# Tuning a minibinder against an HNH endonuclease motif protein

The target is a halobacterial protein, or possibly one domain of it, bearing an HNH endonuclease signature motif: MSAEFRRAVFERFEHRCPLSGIEHADLLTVSHILSRADHQQLAEDIENVVLLDWTHHVAFDAGLWTFDESGRIWLNPEFETASESLQRSLTGRHGEKVEELSLVADEHIEQHNAALDWWPPR

The starting design is a 93-residue minibinder: MSFKFLELALEIFDLLMMEISSTEMSEELEKNAKELFESLKKFMDAYLSGEDVEEDVEIFLNAVSKVASDDDIDEDVKKEVAEKLIELAKLEQ

In silico complex, binder last:
């Protein structure tokens, strides 16, 4: 990933994770909606990425949460947590719209979600 | 590895990440935190690829221990991490 692209992604998401609000660059990663391994032509597509902290990034990649084309949060129905921190930043936000997530192109998140075994939600 | 194991690992990681985000990092904590992030990603990538995760989990748990033992980490966070590590150990049996 080029330094120019990384900088553009950070600027697009105001240098923070839109779920946790974390602003420490070392705690943030450029998260691909459609993976670089399977979609090399989208590796530097600005509409195929979200800036996330490492916790939300890993949870997204593991299929524990996703979002829809309106930026609304959806949790894997089997995912439960007793962690108050995760409840505040993720599981407690189920159904909430997060405006910054709408920066992802509809077609990318729709394709991602179609591959989830729990999508669409009941 | 069970879905509950994944959830507990993520909870442990989030506790430490949120603590680090609110703490002024020494050079040693910064180094150990980077190792923690990389070990979680590697463990999770192996899990998602259907690979044997046993070694990657051991590396992750060692990285957790290094960060959680740092003097800059709040004692209540250390206690909560320790409790979750006990829960994880029960799942490995």
């Amino acid at each position: 990933m080029s330094a120019e692209f990384r900088r553009a992604v950070f600027e697009r998401f105001e240098h923070r994770c839109p779920l946790s609000g974390i602003e420490h660059a070392d705690l943030l990663t450029v998260s691909h909606i459609l993976s670089r391994a399977d979609h090399q032509q989208l590796a530097e597509d600005i509409e195929n990425v979200v800036l996330l902290d490492w916790t939300h990034h890993v949870a997204f990649d593991a299929g524990l949460w996703t979002f829809d084309e309106s930026g609304r949060i959806w949790l894997n129905p089997e995912f439960e947590t007793a962690s108050e921190s995760l409840q505040r930043s993720l599981t407690g936000r189920h159904g909430e719209k997060v405006e910054e997530l709408s920066l992802v192109a509809d077609e990318h998140i729709e394709q991602h979600n179609a591959a989830l075994d729990w999508w669409p939600p009941r | 590895m069970s879905f509950k194991f994944l959830e507990l690992a993520l909870e442990i990681f989030d506790l430490l990440m949120m603590e680090i985000s609110s703490t002024e990092m020494s050079e040693e904590l910064e180094k150990n935190a980077k190792e923690l992030f990389e070990s979680l990603k590697k463990f999770m990538d192996a899990y998602l690829s259907g690979e044997d995760v046993e070694e990657d989990v051991e590396i992750f748990l060692n990285a957790v221990s290094k960060v959680a033992s740092d003097d800059d980490i709040d004692e209540d966070v250390k206690k909560e991490v320790a409790e979750k590590l006990i829960e994880l150990a029960k799942l490995e049996q």

The site on the target combines helical residues, including L27, W54, T55, V58, S85 and L86, with L64 on a strand and loops around I22 and E78 to S83. The binder faces it with its first two helices.

All structures and binding outcomes here come from computer modelling, with nothing measured in the lab. Each variant is built on and compared with the incumbent, the best design so far.

## K41→E

Binder K41, on helix 2, rests against target W54. What does reversing its charge do?

Prediction: The variant ranks about the same, so the starting design stays. E41 keeps the W54 contact and hydrogen-bonds to target H57, but it also sits near the like charge of target D61. The gain and the cost may cancel.

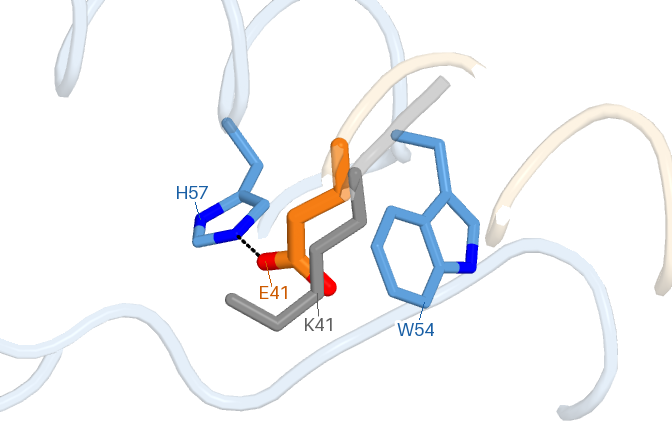
K41→E beside target W54 and H57, with the old side chain gray, the new one orange and target residues blue. The close-ups each come from a single predicted structure, whose polar contacts are dashed; the text counts only contacts that most of the models share.

## M17→K and L48→R

Binder M17, on helix 1, touches target I22, D53, W54 and T55, while L48, on helix 2, meets target D61 and A62. How do two positive charges fare near these aspartates?

Prediction: The pair ranks far lower and is dropped. K17 forms a salt bridge with D53 and a hydrogen bond to T55, and R48 bonds to the D61 backbone but leaves A62. The new bonds may not repay the cost of shielding charges from water, though neither mutation can be blamed alone.

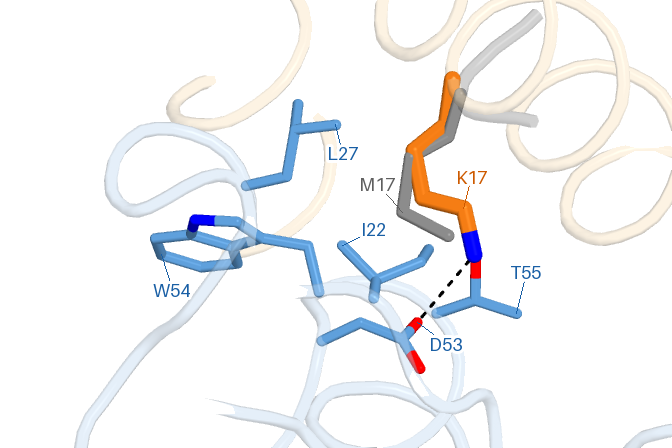
M17→K among target I22, L27, D53, W54 and T55.

## D14→N

Binder D14, on helix 1, lies against target T55 and L86 and hydrogen-bonds to S85. What happens when the acid becomes an amide?

Prediction: This variant ranks far higher and becomes the incumbent. N14 keeps the packing and hydrogen-bonds to target T55, S85, S89 and the S85 backbone. Asparagine can both donate and accept hydrogen bonds and has no charge to bury, which probably suits this cluster of hydroxyls.

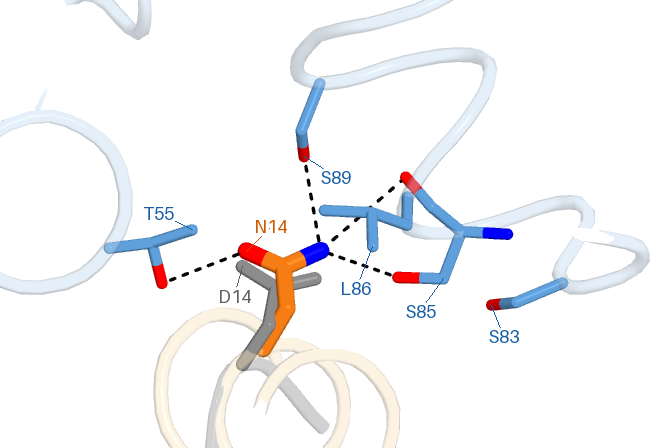
D14→N with target T55, S83, S85, L86 and S89.

## M18→Q and S21→Y

On helix 1, binder M18 only grazes target I22, S85 and S89, and S21 sits against I22. How does the site take an amide and an aromatic ring?

Prediction: Together they are expected to hurt badly, and both are discarded. Q18 remains marginal, while Y21 reaches target H24 and L27 as well as I22. Crowding by the ring is possible, but the contacts do not explain the loss or separate the two mutations.

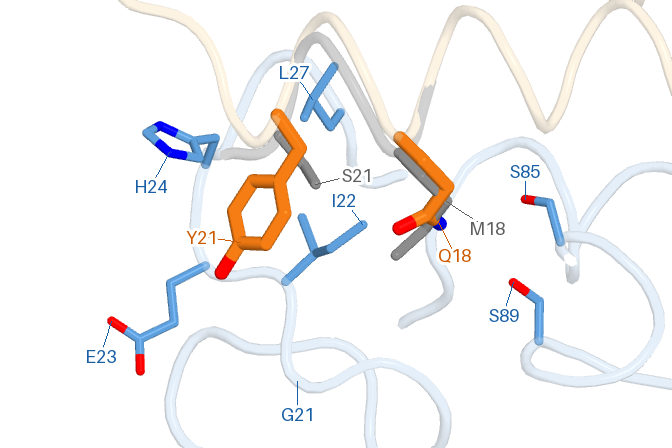
S21→Y and M18→Q near target I22, H24, L27, S85 and S89.

## I20→L and L48→V

Binder I20, on helix 1, contacts target L27, and L48 now contacts only target A62. Does reshaping two hydrophobic side chains matter?

Prediction: The pair ranks higher and joins N14 in the new incumbent. Both positions keep their partners. Elsewhere, binder L10 gains target F79, and M17 shifts from target W54 and T55 toward L27. A subtly better fit seems likely, with credit belonging to the pair.

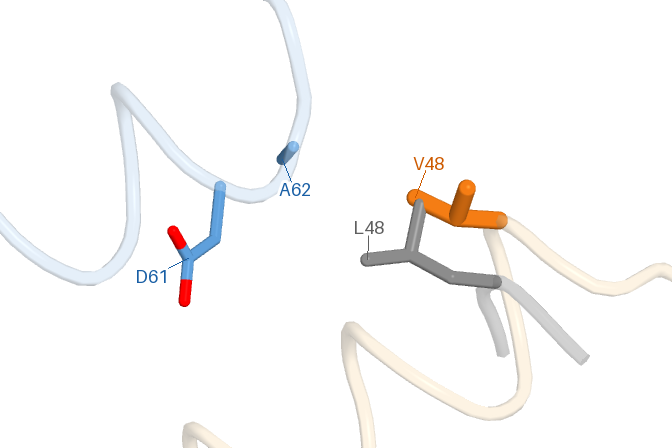
L48→V beside target D61 and A62.

## L10→F

Binder L10, on helix 1, nestles against target F79 and L86. What does a phenylalanine do here?

Prediction: It ranks lower, so leucine stays. F10 contacts target V58, A59 and L64 instead, and binder N14 loses its bond to the S85 backbone. The ring appears to need a different niche, disturbing the interface a helical turn away.

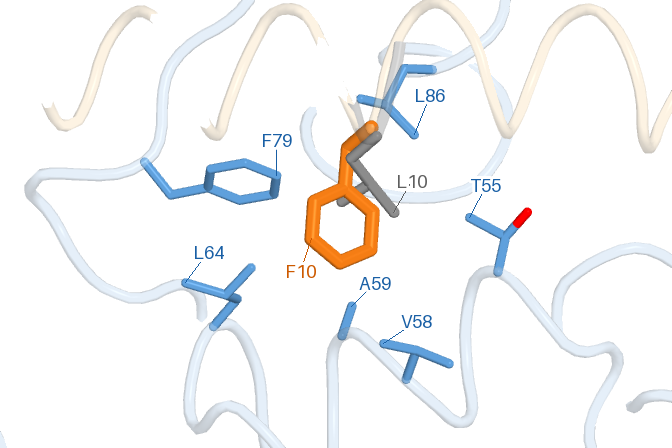
L10→F among target T55, V58, A59, L64, F79 and L86.

## F3→I

Near the start of helix 1, binder F3 covers target L64, E78 and F79. How does a smaller, branched side chain compare?

Prediction: The ranking is essentially unchanged, and the incumbent stands. I3 touches only E78, which suggests that the ring's other contacts contribute little.

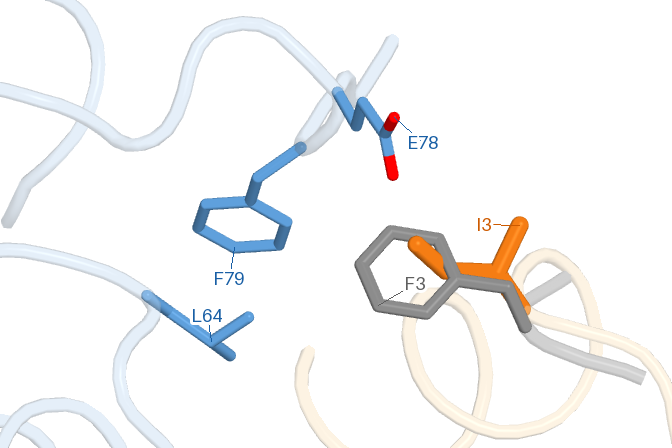
F3→I near target L64, E78 and F79.

## F3→M

What if the same ring, lying on target L64, E78 and F79, gives way to a flexible methionine?

Prediction: This variant comes out about level and is not kept. M3 retains only L64. With two replacements keeping different contacts at no clear cost, position 3 looks tolerant.

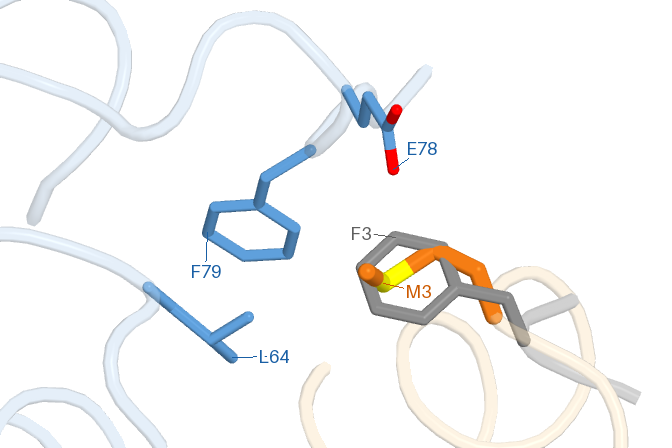
F3→M near target L64, E78 and F79.

## D72→S

Binder D72 sits in a loop with no lasting target contact. Does removing its charge register?

Prediction: No real change is expected, and D72 stays. Serine makes no steady contact either, consistent with a position outside the interface.

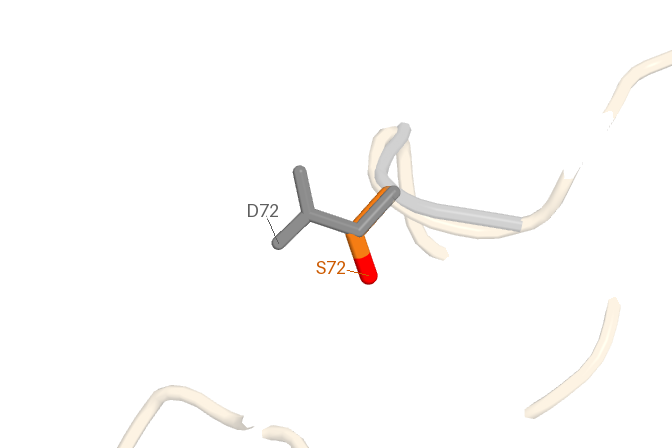
D72→S, with no target residue close enough to draw.

## L20→A

Binder L20 leans on target L27. What follows from trimming it to a methyl group?

Prediction: The mutation is expected to hurt and is set aside. A20 hardly reaches L27, binder M17 loses L27 too, and N14 loses its bonds to target S89 and the S85 backbone. Despite new contacts from binder S21 and F37, a larger hydrophobic side chain seems to seat helix 1 better.

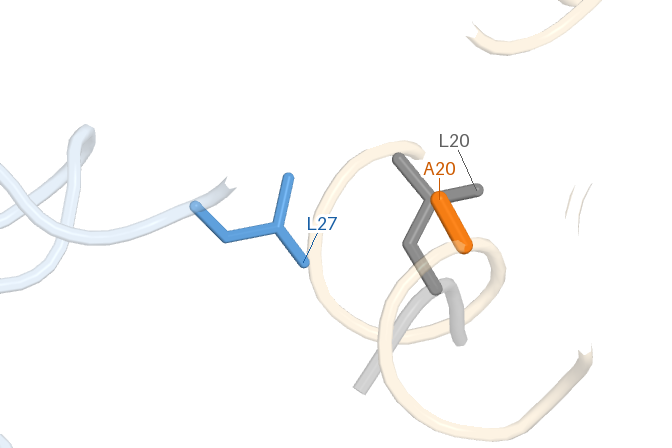
L20→A beside target L27.

## M17→I

In the incumbent, binder M17 touches target L27 and D53. How does a shorter, branched side chain do?

Prediction: The two designs rank about equally, so methionine remains. I17 only brushes target I22, L27, W54 and T55, and binder N14 loses its S85 backbone bond. Close packing at 17 appears dispensable, and losing that bond need not be costly by itself.

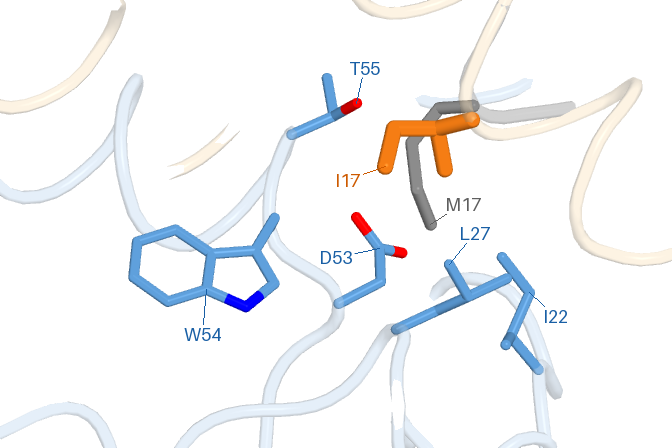
M17→I among target I22, L27, D53, W54 and T55.

## K34→V

Binder K34, on helix 2, makes glancing contact with target D26. What does a small, uncharged replacement do?

Prediction: The ranking holds steady, as does the incumbent. V34 has no stable target contact, so the lysine's attraction to D26 probably adds little.

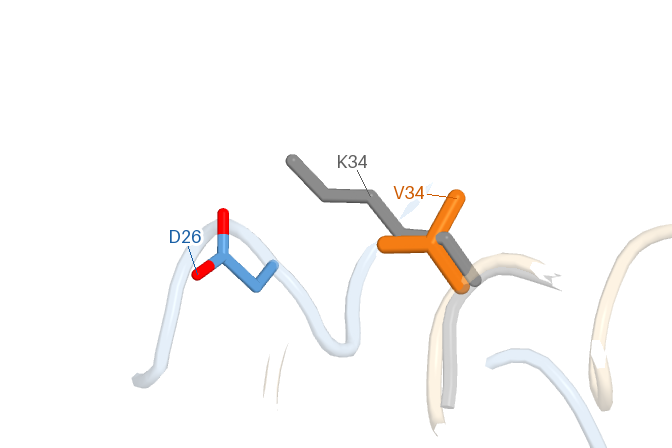
K34→V near target D26.

## N14→K

Binder N14 hydrogen-bonds to target T55, S85 and S89 and lies against L86. How does lysine compare?

Prediction: It ranks far lower and is rejected. The binder adopts a different pose, with K14 against target L27 and all of N14's bonds gone. Alongside the aspartate result, this suggests that the spot favors a compact, neutral, polar side chain over either charge.

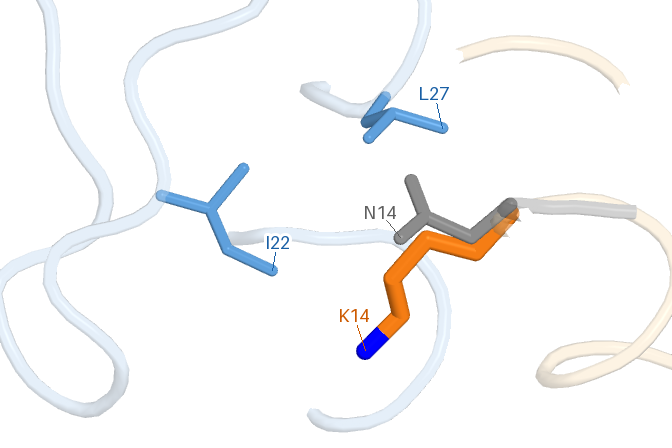
N14→K with target I22 and L27, the incumbent superimposed on the variant.

## L15→R

Binder L15, on helix 1, just skims target S85. What does arginine do in its place?

Prediction: A large drop in rank leaves the incumbent in place. R15 finds no steady partner, yet binder N14 loses its bonds to target S89 and the S85 backbone, and M17 loses target D53. The effect seems indirect, and these contacts do not fully explain its size.

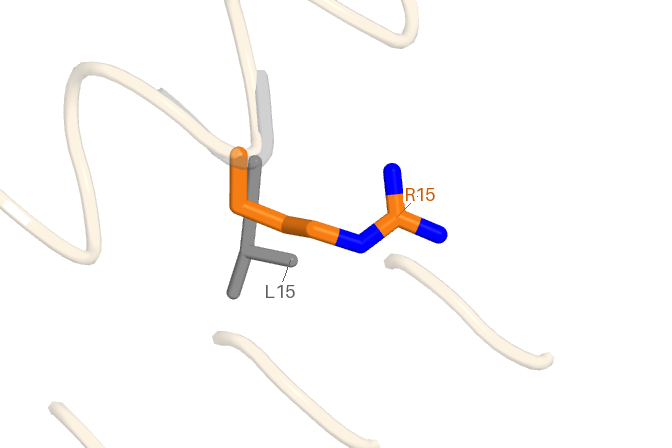
L15→R, the incumbent superimposed on the variant, with no target residue close enough to draw.

## E11→K

Binder E11, on helix 1, hydrogen-bonds to target T81 and touches S83. How does this loop respond to the opposite charge?

Prediction: The swap is expected to hurt greatly and is not carried forward. K11 keeps only S83. Binder E7 and N14 lose their bonds to the backbones of target E80 and S85, and L10 loses target L86. Lysine cannot accept a hydrogen bond as glutamate does, which may loosen this whole stretch.

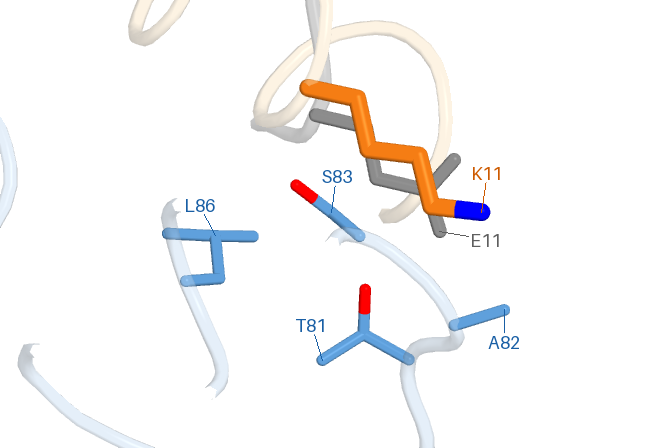
E11→K beside target T81, A82, S83 and L86.

## K34→F

Binder K34 lies at the fringe of target D26. Does an aromatic ring there change anything?

Prediction: The variant ranks on a par with the incumbent, which stays. Like valine, F34 makes no lasting contact, so this position probably matters little to the interface.

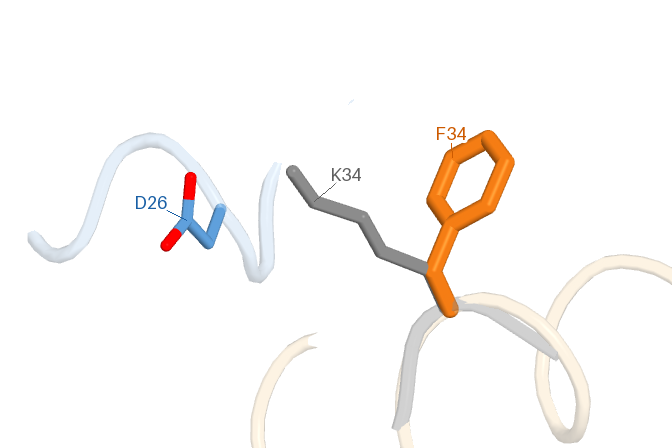
K34→F near target D26.

## L40→Y

Binder L40, on helix 2, packs against target V58. How does a larger side chain with a hydroxyl fare?

Prediction: It ranks far lower, and leucine is retained. Y40 still touches V58, while binder D45 comes close to the like-charged target D61. The bulkier ring may nudge helix 2 into a poorer position, though the contacts offer only a partial explanation.

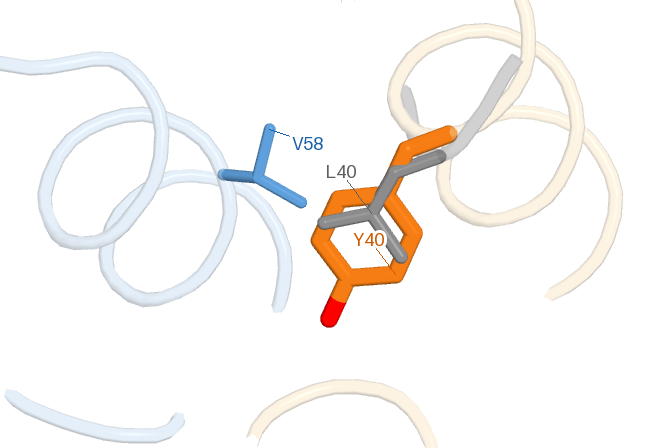
L40→Y beside target V58.

## L6→E and L10→E

On helix 1, binder L6 contacts target L64, and L10 contacts target F79 and L86. What happens with glutamate at both positions?

Prediction: The pair is expected to hurt severely and is dropped. Modelling finds no reliable bound arrangement, so no new contacts can be described. Two charges facing a hydrophobic patch are the likely cause, but their separate effects are unknown.

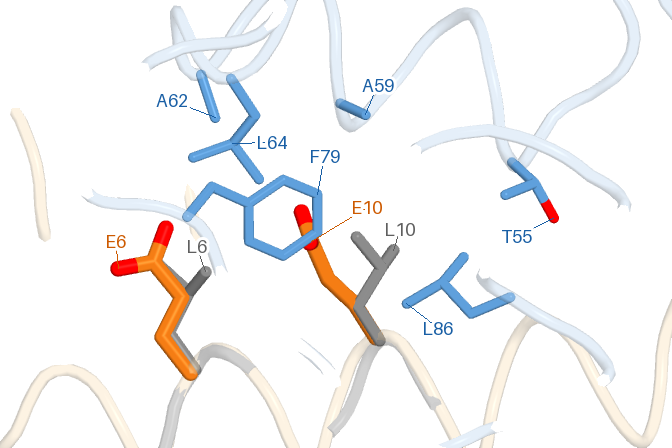
L6→E and L10→E near target L64, F79 and L86, the variant superimposed on the incumbent's pose.

## The resulting design

The best design overall carries D14→N, I20→L and L48→V: MSFKFLELALEIFNLLMMELSSTEMSEELEKNAKELFESLKKFMDAYVSGEDVEEDVEIFLNAVSKVASDDDIDEDVKKEVAEKLIELAKLEQ

It ranks far higher than the start for predicted binding, and its interface is modelled with confidence.

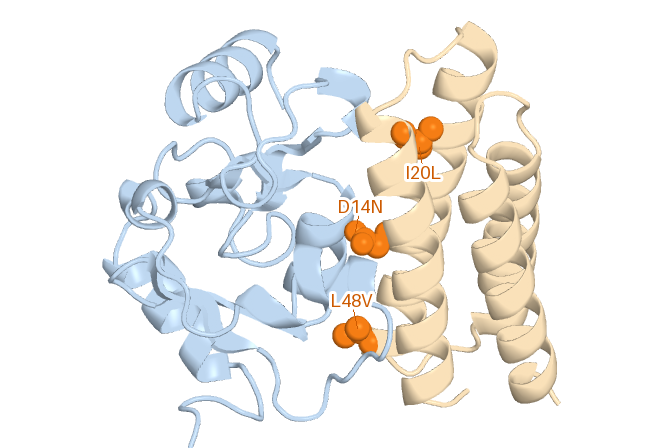
The whole final complex, with the target pale blue, the binder pale orange and the side chains that differ from the start as orange spheres.

## What this target wants from a binder

The predictions favor a polar center on helix 1: asparagine at binder position 14, bonding to target T55, S85 and S89, and glutamate at 11, bonding to target T81.

Around that center, they favor medium-sized aliphatic side chains. Binder L6 and L10 cover target L64, F79 and L86, L20 meets target L27, and L40 meets target V58. V48, against target A62, is supported only in combination with L20. Binder F13 and F37 against target W54, and M44 against V58, also form part of the modelled interface but are never varied. Binder positions 3, 34, 41 and 72 tolerate the replacements tried, and 17 accepts isoleucine.

The predictions disfavor positive charge at binder positions 11, 14 and 15, aromatic rings at 10 and 40, and alanine at 20. They also weigh against three combinations: glutamates at 6 and 10, K17 with R48, and Q18 with Y21. An added salt bridge or a wider contact patch does not by itself mean stronger predicted binding.